# Nanobody replacements at a prephenate dehydratase surface

The target, prephenate dehydratase from Burkholderiaceae (possibly one domain of it): MATIRFGTLGPSGTNHEYVTRRYIEFHGLEAEVKLFGNFDDALAAFDADEIDYLVQCAVHPDTPRVMGSNFRERFVVDTFISPSQTLAILTRKDVSKPETISLVSPATDEYADLSSYSQLIPAVSIPVAFERLMKGECDSALVYRYYFDSQPEKLRVDATIGSPDDAWIVYGRERVGAGEIVASRESVVAKQFAELQRSRR

The starting nanobody: QVQLVESGGGLVQAGGSLRLSCAASGIIFFEYIMGWYRQAPGKERELVAGIIVLDGFAYYADSVKGRFTISRDNAKNTVYLQMNSLKPEDTAVYYCAAKSIWDSSYKYWGQGTQVTVSS

Here is the predicted structure of the unmutated complex.
Amino acid sequence: MATIRFGTLGPSGTNHEYVTRRYIEFHGLEAEVKLFGNFDDALAAFDADEIDYLVQCAVHPDTPRVMGSNFRERFVVDTFISPSQTLAILTRKDVSKPETISLVSPATDEYADLSSYSQLIPAVSIPVAFERLMKGECDSALVYRYYFDSQPEKLRVDATIGSPDDAWIVYGRERVGAGEIVASRESVVAKQFAELQRSRR
Amino acid sequence: QVQLVESGGGLVQAGGSLRLSCAASGIIFFEYIMGWYRQAPGKERELVAGIIVLDGFAYYADSVKGRFTISRDNAKNTVYLQMNSLKPEDTAVYYCAAKSIWDSSYKYWGQGTQVTVSS
């Protein structure tokens, strides 16, 4: 029995890897995960049959292009809802009045009120923002909440943000339908639709 | 059912080395932070080392930096603590602990393994 090969965006520890591993666990699969530095490399690996499925967050800037660029040969085969990892604003304890914050901008800018900061320092990823925080290159960072747990003597939590529920897309080589809606009538919201209709009579 | 099973403790002379193992079952390993804590007689349990399983980021108490290395093997759901240059003050019961990335407190503890460093 062959191991199923999933591809997604790296680096390790970020939401694409996290959510892809959750999906594998949810389905009880024997699978491996390959991480790519960008979706162009992931698509090349998919087209070369080096991975079986590609997993992507629906709100990623490349998603319109990935979804459309080879739609006759690469299909959306599943979609699902998963929260990403919980976010927080962490500050080094040696800073009493933080003035600078590093974050993935603009993707996370609206997650908190940042008006108290005089400078927003964009980072290409959450791990980079955390690295800057720990090196003293900024006062605060908008990063994974659990980074606090790794260094509770050096950090404080200035805000716990939580995580939005995200939509996730799985791409494969075999179309799963023939043009019909592929969705579950047993979903939580489907049951809520029935309840709502009963209450409006 | 969650289980954390420690092994590798024992008696060693100062300057020696030991490697502790903690095998985890009943958890989704990559969703956890794994840690080693120790408790000497008459003292409070203290952090020794921790590792974020997903990406392998490791952190250490100041008293063990440069001497101890934490690592994990995802295929075996196992965390290791390599303890080098052991000192008599490292003598303690060493506990494995697991904390989900969703929770602010450790939820699961092993039963502990004794490490004794003779002078």

The site centres on two helical patches of the target, one bearing E17, Y18, R21, R22 and E25, the other Y146, D149 and S150. Numbering runs sequentially along each chain and follows no antibody scheme. All structures and effects on binding are computed, not measured, and may be mistaken.

Each mutant is built on and compared with the reference, the best nanobody so far.

## L54→V and Y59→F

Q: In CDR2, L54 rests against target G13, E17 and Y18, and Y59 against target S150. What does trimming both do?

A: The mutant comes out behind in the prediction, with no reliable pose. Valine's shorter reach or the missing tyrosine hydroxyl could be responsible.

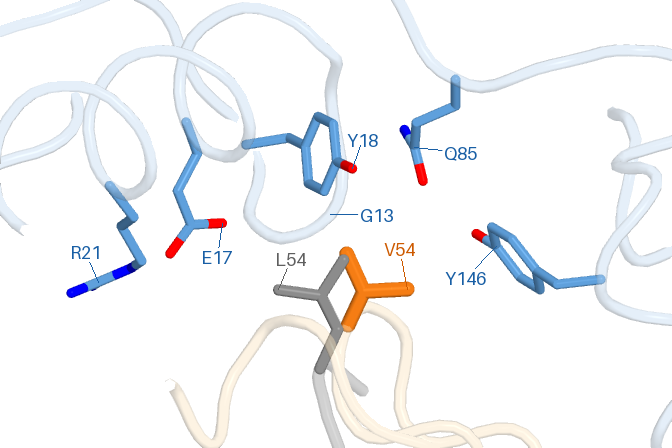
L54→V near target G13, E17 and Y18, with the old side chain gray, the new one orange and target residues blue. The close-ups each come from a single predicted structure, whose polar contacts are dashed; the description keeps to bonds found in a majority of the models.

## F30→P and Y59→W

Q: F30 in CDR1 lies against target Y18, R21 and R22, while Y59 meets target S150. How do different rings fare?

A: The prediction puts them behind, and the placement is uncertain. Proline removes an aromatic face and constrains the backbone, while tryptophan may need too much room.

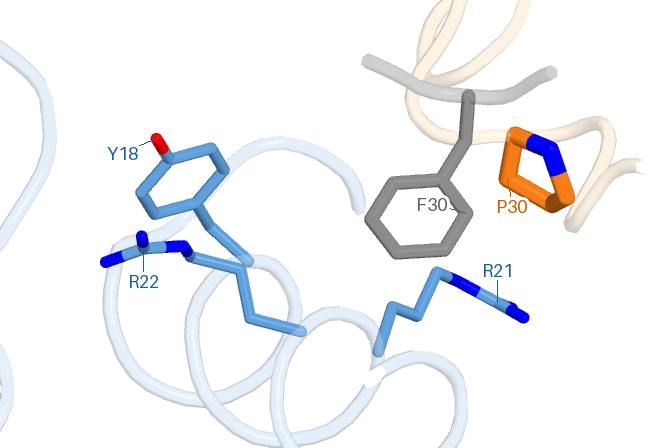
F30→P beside target Y18, R21 and R22.

## L54→R, F57→Y and S104→T

Q: L54 contacts target G13, E17 and Y18. F57 grazes target S150, and S104 in CDR3 grazes target R145 and D149. What follows from enlarging all three?

A: This mutant also comes out behind, without a dependable pose. Arginine might pair with target E17, but its long, charged side chain may fit poorly where leucine sat.

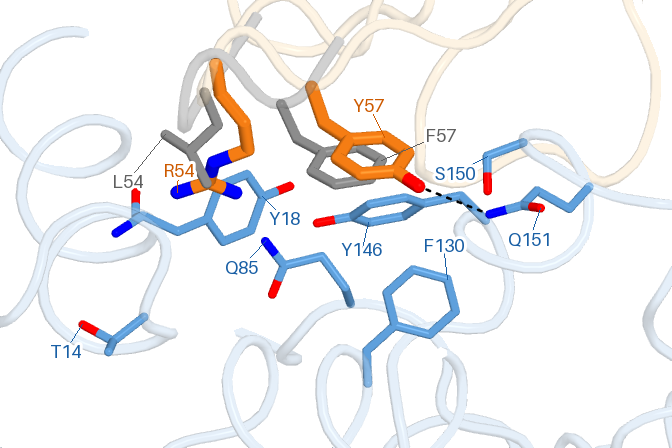
L54→R and F57→Y with target Y18, F130, Y146 and S150.

## E31→L, L54→E and S104→D

Q: E31 forms a salt bridge with target R22, L54 touches target G13, E17 and Y18, and S104 skims target R145 and D149. How does redistributing negative charge play out?

A: The reference stays ahead in the prediction, and the mutant has no settled pose. Leucine cannot make the salt bridge, and the new acids may be repelled by target E17 and D149.

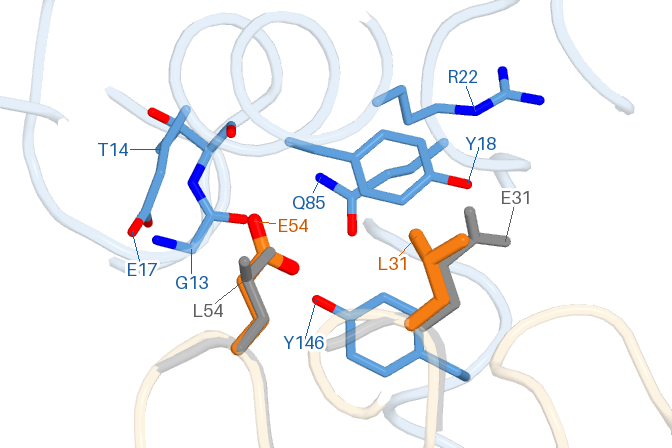
L54→E and E31→L near target E17, Y18 and R22, overlaid on the earlier design's pose.

## I33→M and F57→H

Q: I33 sits against target Y146 and D149, and F57 only brushes target S150. What do methionine and histidine bring?

A: They come out ahead in the prediction and enter the reference. Both keep the same partners, and binder E31 gains a hydrogen bond to target Y18. Flexible methionine may settle better against target Y146, though the two replacements cannot be separated here.

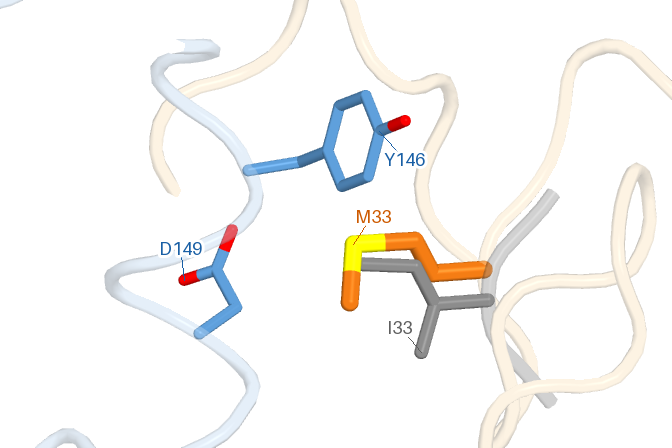
I33→M beside target Y146 and D149.

## F30→Y, M33→A and L54→Q

Q: F30 covers target Y18, R21 and R22, M33 meets target Y146 and D149, and L54 meets target G13, E17 and Y18. What happens when all become less hydrophobic?

A: The mutant falls far behind in the prediction and cannot be placed with confidence. Alanine probably leaves a gap, and the new polar groups may lose water without finding partners.

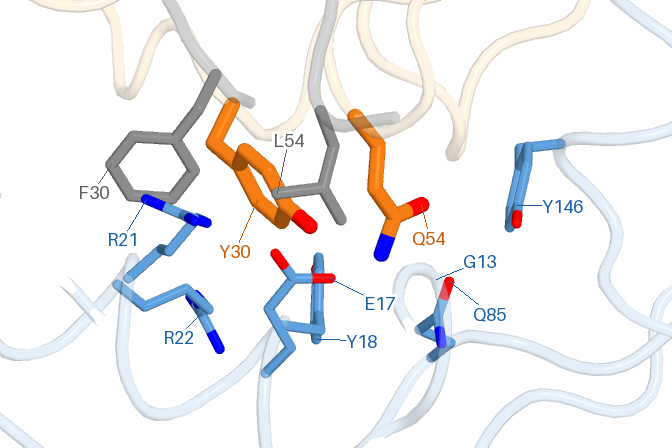
L54→Q and F30→Y near target E17, Y18, R21 and R22.

## I28→K, Y59→H and W102→I

Q: I28 touches target E25, and Y59 now touches target D149 and S150. W102 hydrogen-bonds to target Y18 and lies against it, P83 and T86. Where does this combination land?

A: Far behind in the prediction. K28 finds no lasting contact, despite the acidic target E25. H59 stays against target S150 and hydrogen-bonds to the backbone of D149. I102 still touches target Y18, and the backbones of binder I101 and I102 hydrogen-bond to target T86.

However, target Y18 loses its hydrogen bonds to binder positions 31 and 102, and binder D55 leaves target S12 and G13. The new bonds apparently do not make up for these losses.

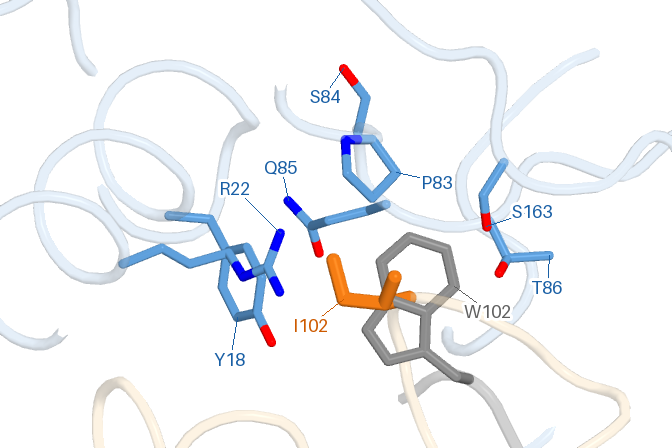
W102→I among target Y18, P83, T86 and S163.

## F30→V, Y59→H and I101→V

Q: F30 contacts target Y18, R21 and R22, Y59 target D149 and S150, and I101 target Y18, Q85 and Y146. What is the effect of shrinking each?

A: The mutant comes out far behind, and no convincing pose emerges. Smaller side chains probably leave both helical patches less well covered.

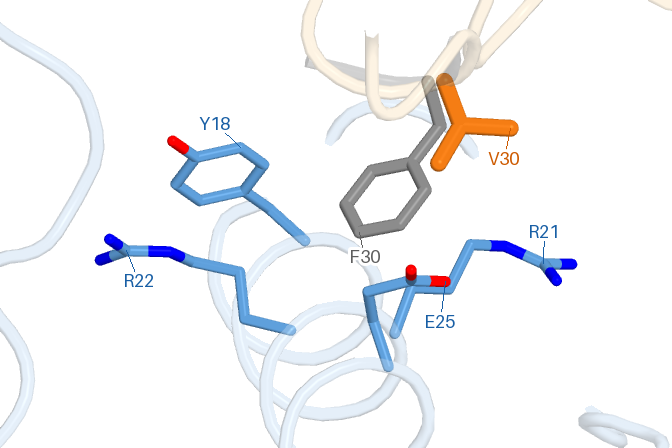
F30→V beside target Y18, R21 and R22, superimposed on the earlier design's pose.

## F30→W, L54→Y and Y59→T

Q: F30 and L54 both adjoin target Y18, while Y59 lies on target D149 and S150. How do two bigger side chains and one smaller one compare?

A: The prediction leaves them far behind, with the pose unresolved. Larger aromatics may crowd target Y18, and threonine lacks tyrosine's reach.

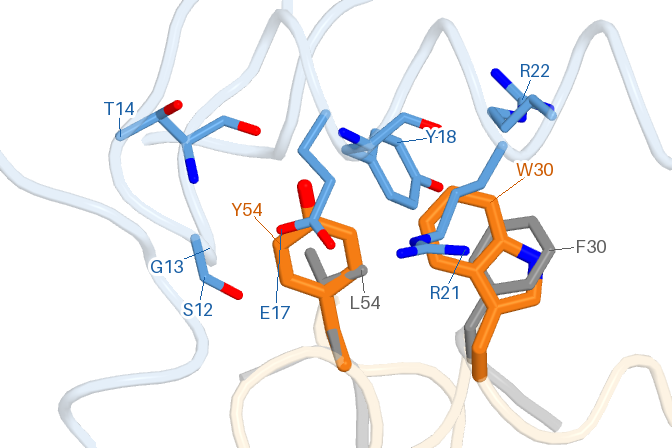
F30→W and L54→Y near target E17, Y18 and R22, set onto the earlier design's pose.

## H57→F and S104→T

Q: H57 makes glancing contact with target S150, as S104 does with target R145. What comes of returning to phenylalanine and adding a methyl group at 104?

A: The mutant comes out ahead in the prediction and becomes the reference. F57 now rests against target F130, plausibly a favorable aromatic pairing, while T104 just reaches target R145 and D149. Since the starting nanobody also has F57, the ring alone does not explain this contact.

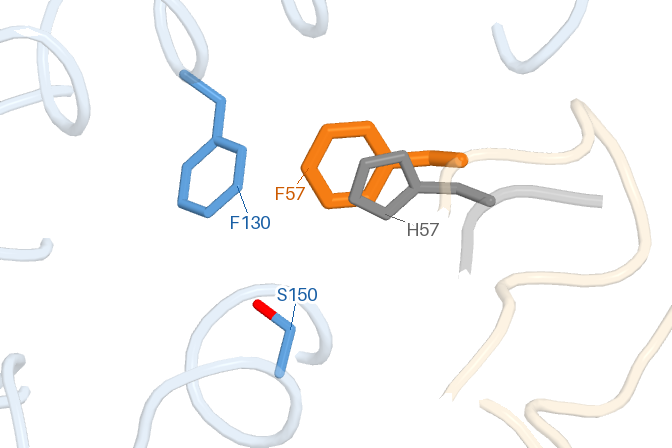
H57→F with target F130 and S150.

## M33→S, Y59→V and I101→E

Q: M33 and I101 both lean on target Y146, with M33 also on D149 and I101 on Y18 and Q85. Y59 touches target S150. How is this trio of replacements received?

A: It comes out far behind, lacking a trustworthy pose. Serine and glutamate would put polar groups where hydrophobic side chains covered target Y146, which is probably costly.

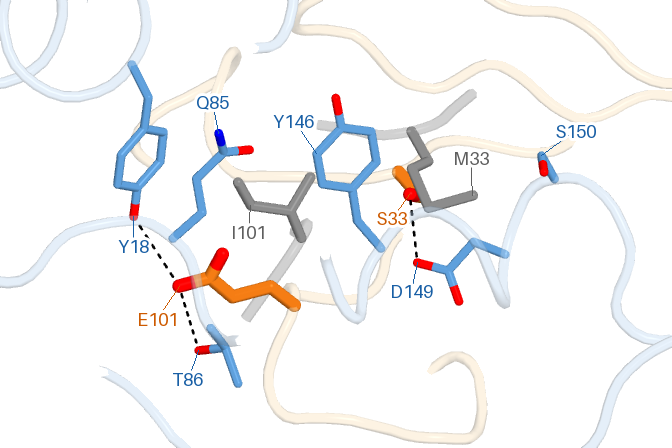
I101→E and M33→S near target Y18, Y146 and D149.

## I28→V, L54→I and D55→G

Q: I28 meets target E25, L54 meets target G13, E17 and Y18, and D55 meets target S12 and G13. What results from trimming one, reshaping the next and removing the third side chain?

A: The prediction puts this mutant ahead, and all three replacements carry forward. V28 and I54 keep their partners, while G55 lightly touches target S12, G13 and E17. Binder F30 additionally reaches target E25, and binder F57 reaches target Y147. Removing an acid near target E17 may help, as may glycine's backbone freedom, but no replacement is tested alone.

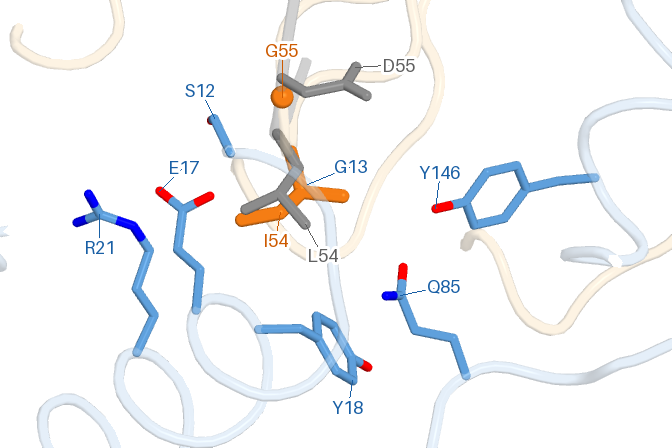
L54→I and D55→G beside target S12, G13, E17 and Y18.

## F30→E, I54→V and I101→K

Q: F30 spans target Y18, R21, R22 and E25. I54 touches target G13, E17 and Y18, and I101 target Y18, Q85 and Y146. What do two charges and a shorter side chain do?

A: They finish far behind in the prediction, with no clear placement. Glutamate could pair with the target's arginines, but all three replacements probably weaken hydrophobic packing around target Y18.

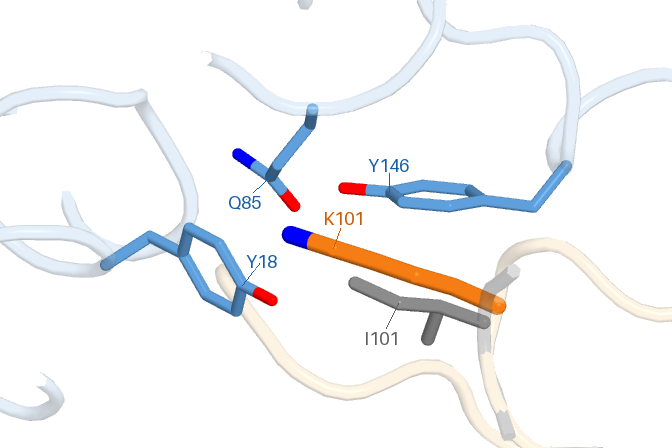
I101→K near target Y18, Q85 and Y146, mapped onto the earlier design's pose.

## I52→L, G55→A and Y59→N

Q: I52 lies against target Y146 and Y147, G55 skirts target S12, G13 and E17, and Y59 covers target D149 and S150. How does this set compare?

A: It comes out far behind, and its pose is doubtful. Asparagine gives up the ring's broad surface, though leucine's different branching or alanine's added methyl could also disturb CDR2.

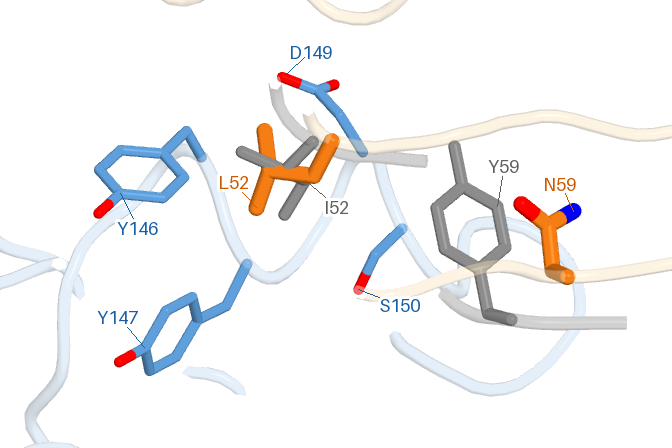
Y59→N and I52→L with target Y146, Y147, D149 and S150.

## V28→K and Y59→Q

Q: V28 contacts target E25, and Y59 contacts target D149 and S150. How do long polar side chains do beside these acids?

A: The reference remains far ahead in the prediction, and the mutant has no credible pose. As with I28→K, lysine arrives alongside a change at 59, so either position may bear the cost.

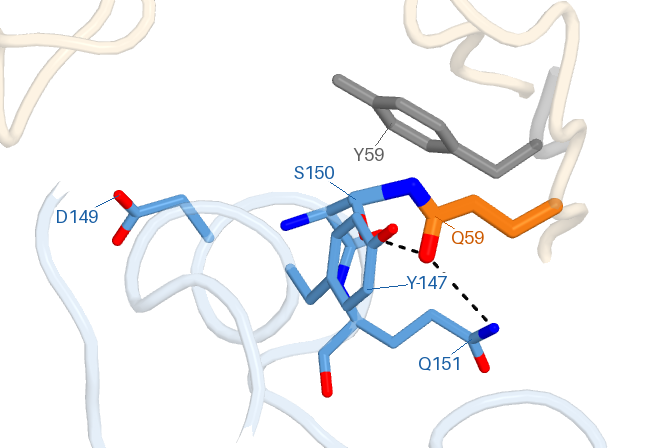
Y59→Q near target Y147, D149 and S150.

## F57→G, Y59→T and I101→D

Q: F57 rests on target F130 and Y147, Y59 on target D149 and S150, and I101 on target Y18, Q85 and Y146. What follows from these smaller residues?

A: The mutant trails far behind in the prediction and cannot be reliably positioned. Two rings disappear, and aspartate would probably bury a charge between the target's tyrosines.

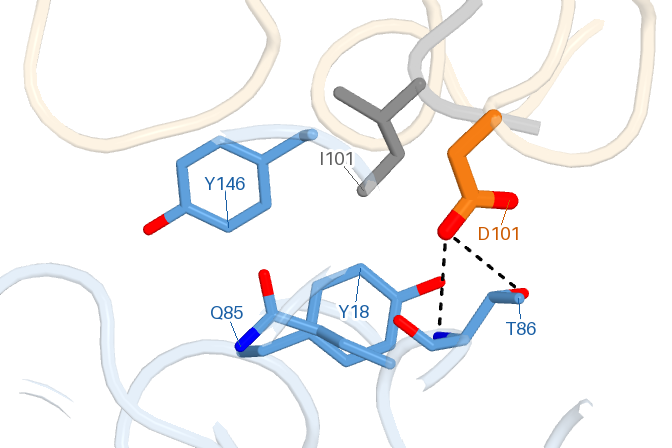
I101→D among target Y18, Q85, T86 and Y146.

## What this target wants

The best design overall: QVQLVESGGGLVQAGGSLRLSCAASGIVFFEYMMGWYRQAPGKERELVAGIIVIGGFAYYADSVKGRFTISRDNAKNTVYLQMNSLKPEDTAVYYCAAKSIWDTSYKYWGQGTQVTVSS

It carries I28→V, I33→M, L54→I, D55→G and S104→T, and comes out far ahead of the start, with a confidently predicted interface.

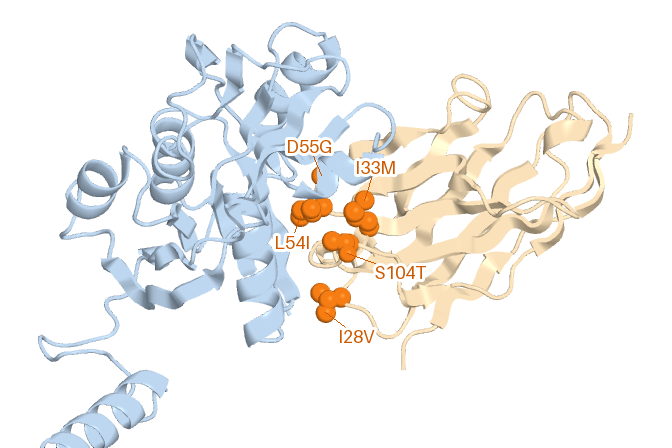
The whole final complex, with the target pale blue, the nanobody pale orange and side chains that differ from the start as orange spheres.

The predictions favor hydrophobic cover for the target's aromatic residues. Binder F30, I54, I101 and W102 surround target Y18. Binder M33, I52 and I101 meet target Y146, and binder F57 lies against target F130 and Y147. Valine at binder position 28 and glycine at 55 suit the margins.

Polar contacts complete the modelled interface: binder E31 pairs with target R22, binder K99 with target D149, and binder E31 and W102 hydrogen-bond to target Y18. Framework K65 sits near target K154, a possible repulsion that remains untested.

The predictions favor keeping phenylalanine at binder position 30, leucine or isoleucine at 54, tyrosine at 59 and isoleucine at 101. They disfavor very small side chains at 33, lysine at 28, and charges at 30, 54 or 101, even where an opposite charge lies nearby. Because every mutant combines replacements, these preferences are inferred from patterns across the mutants.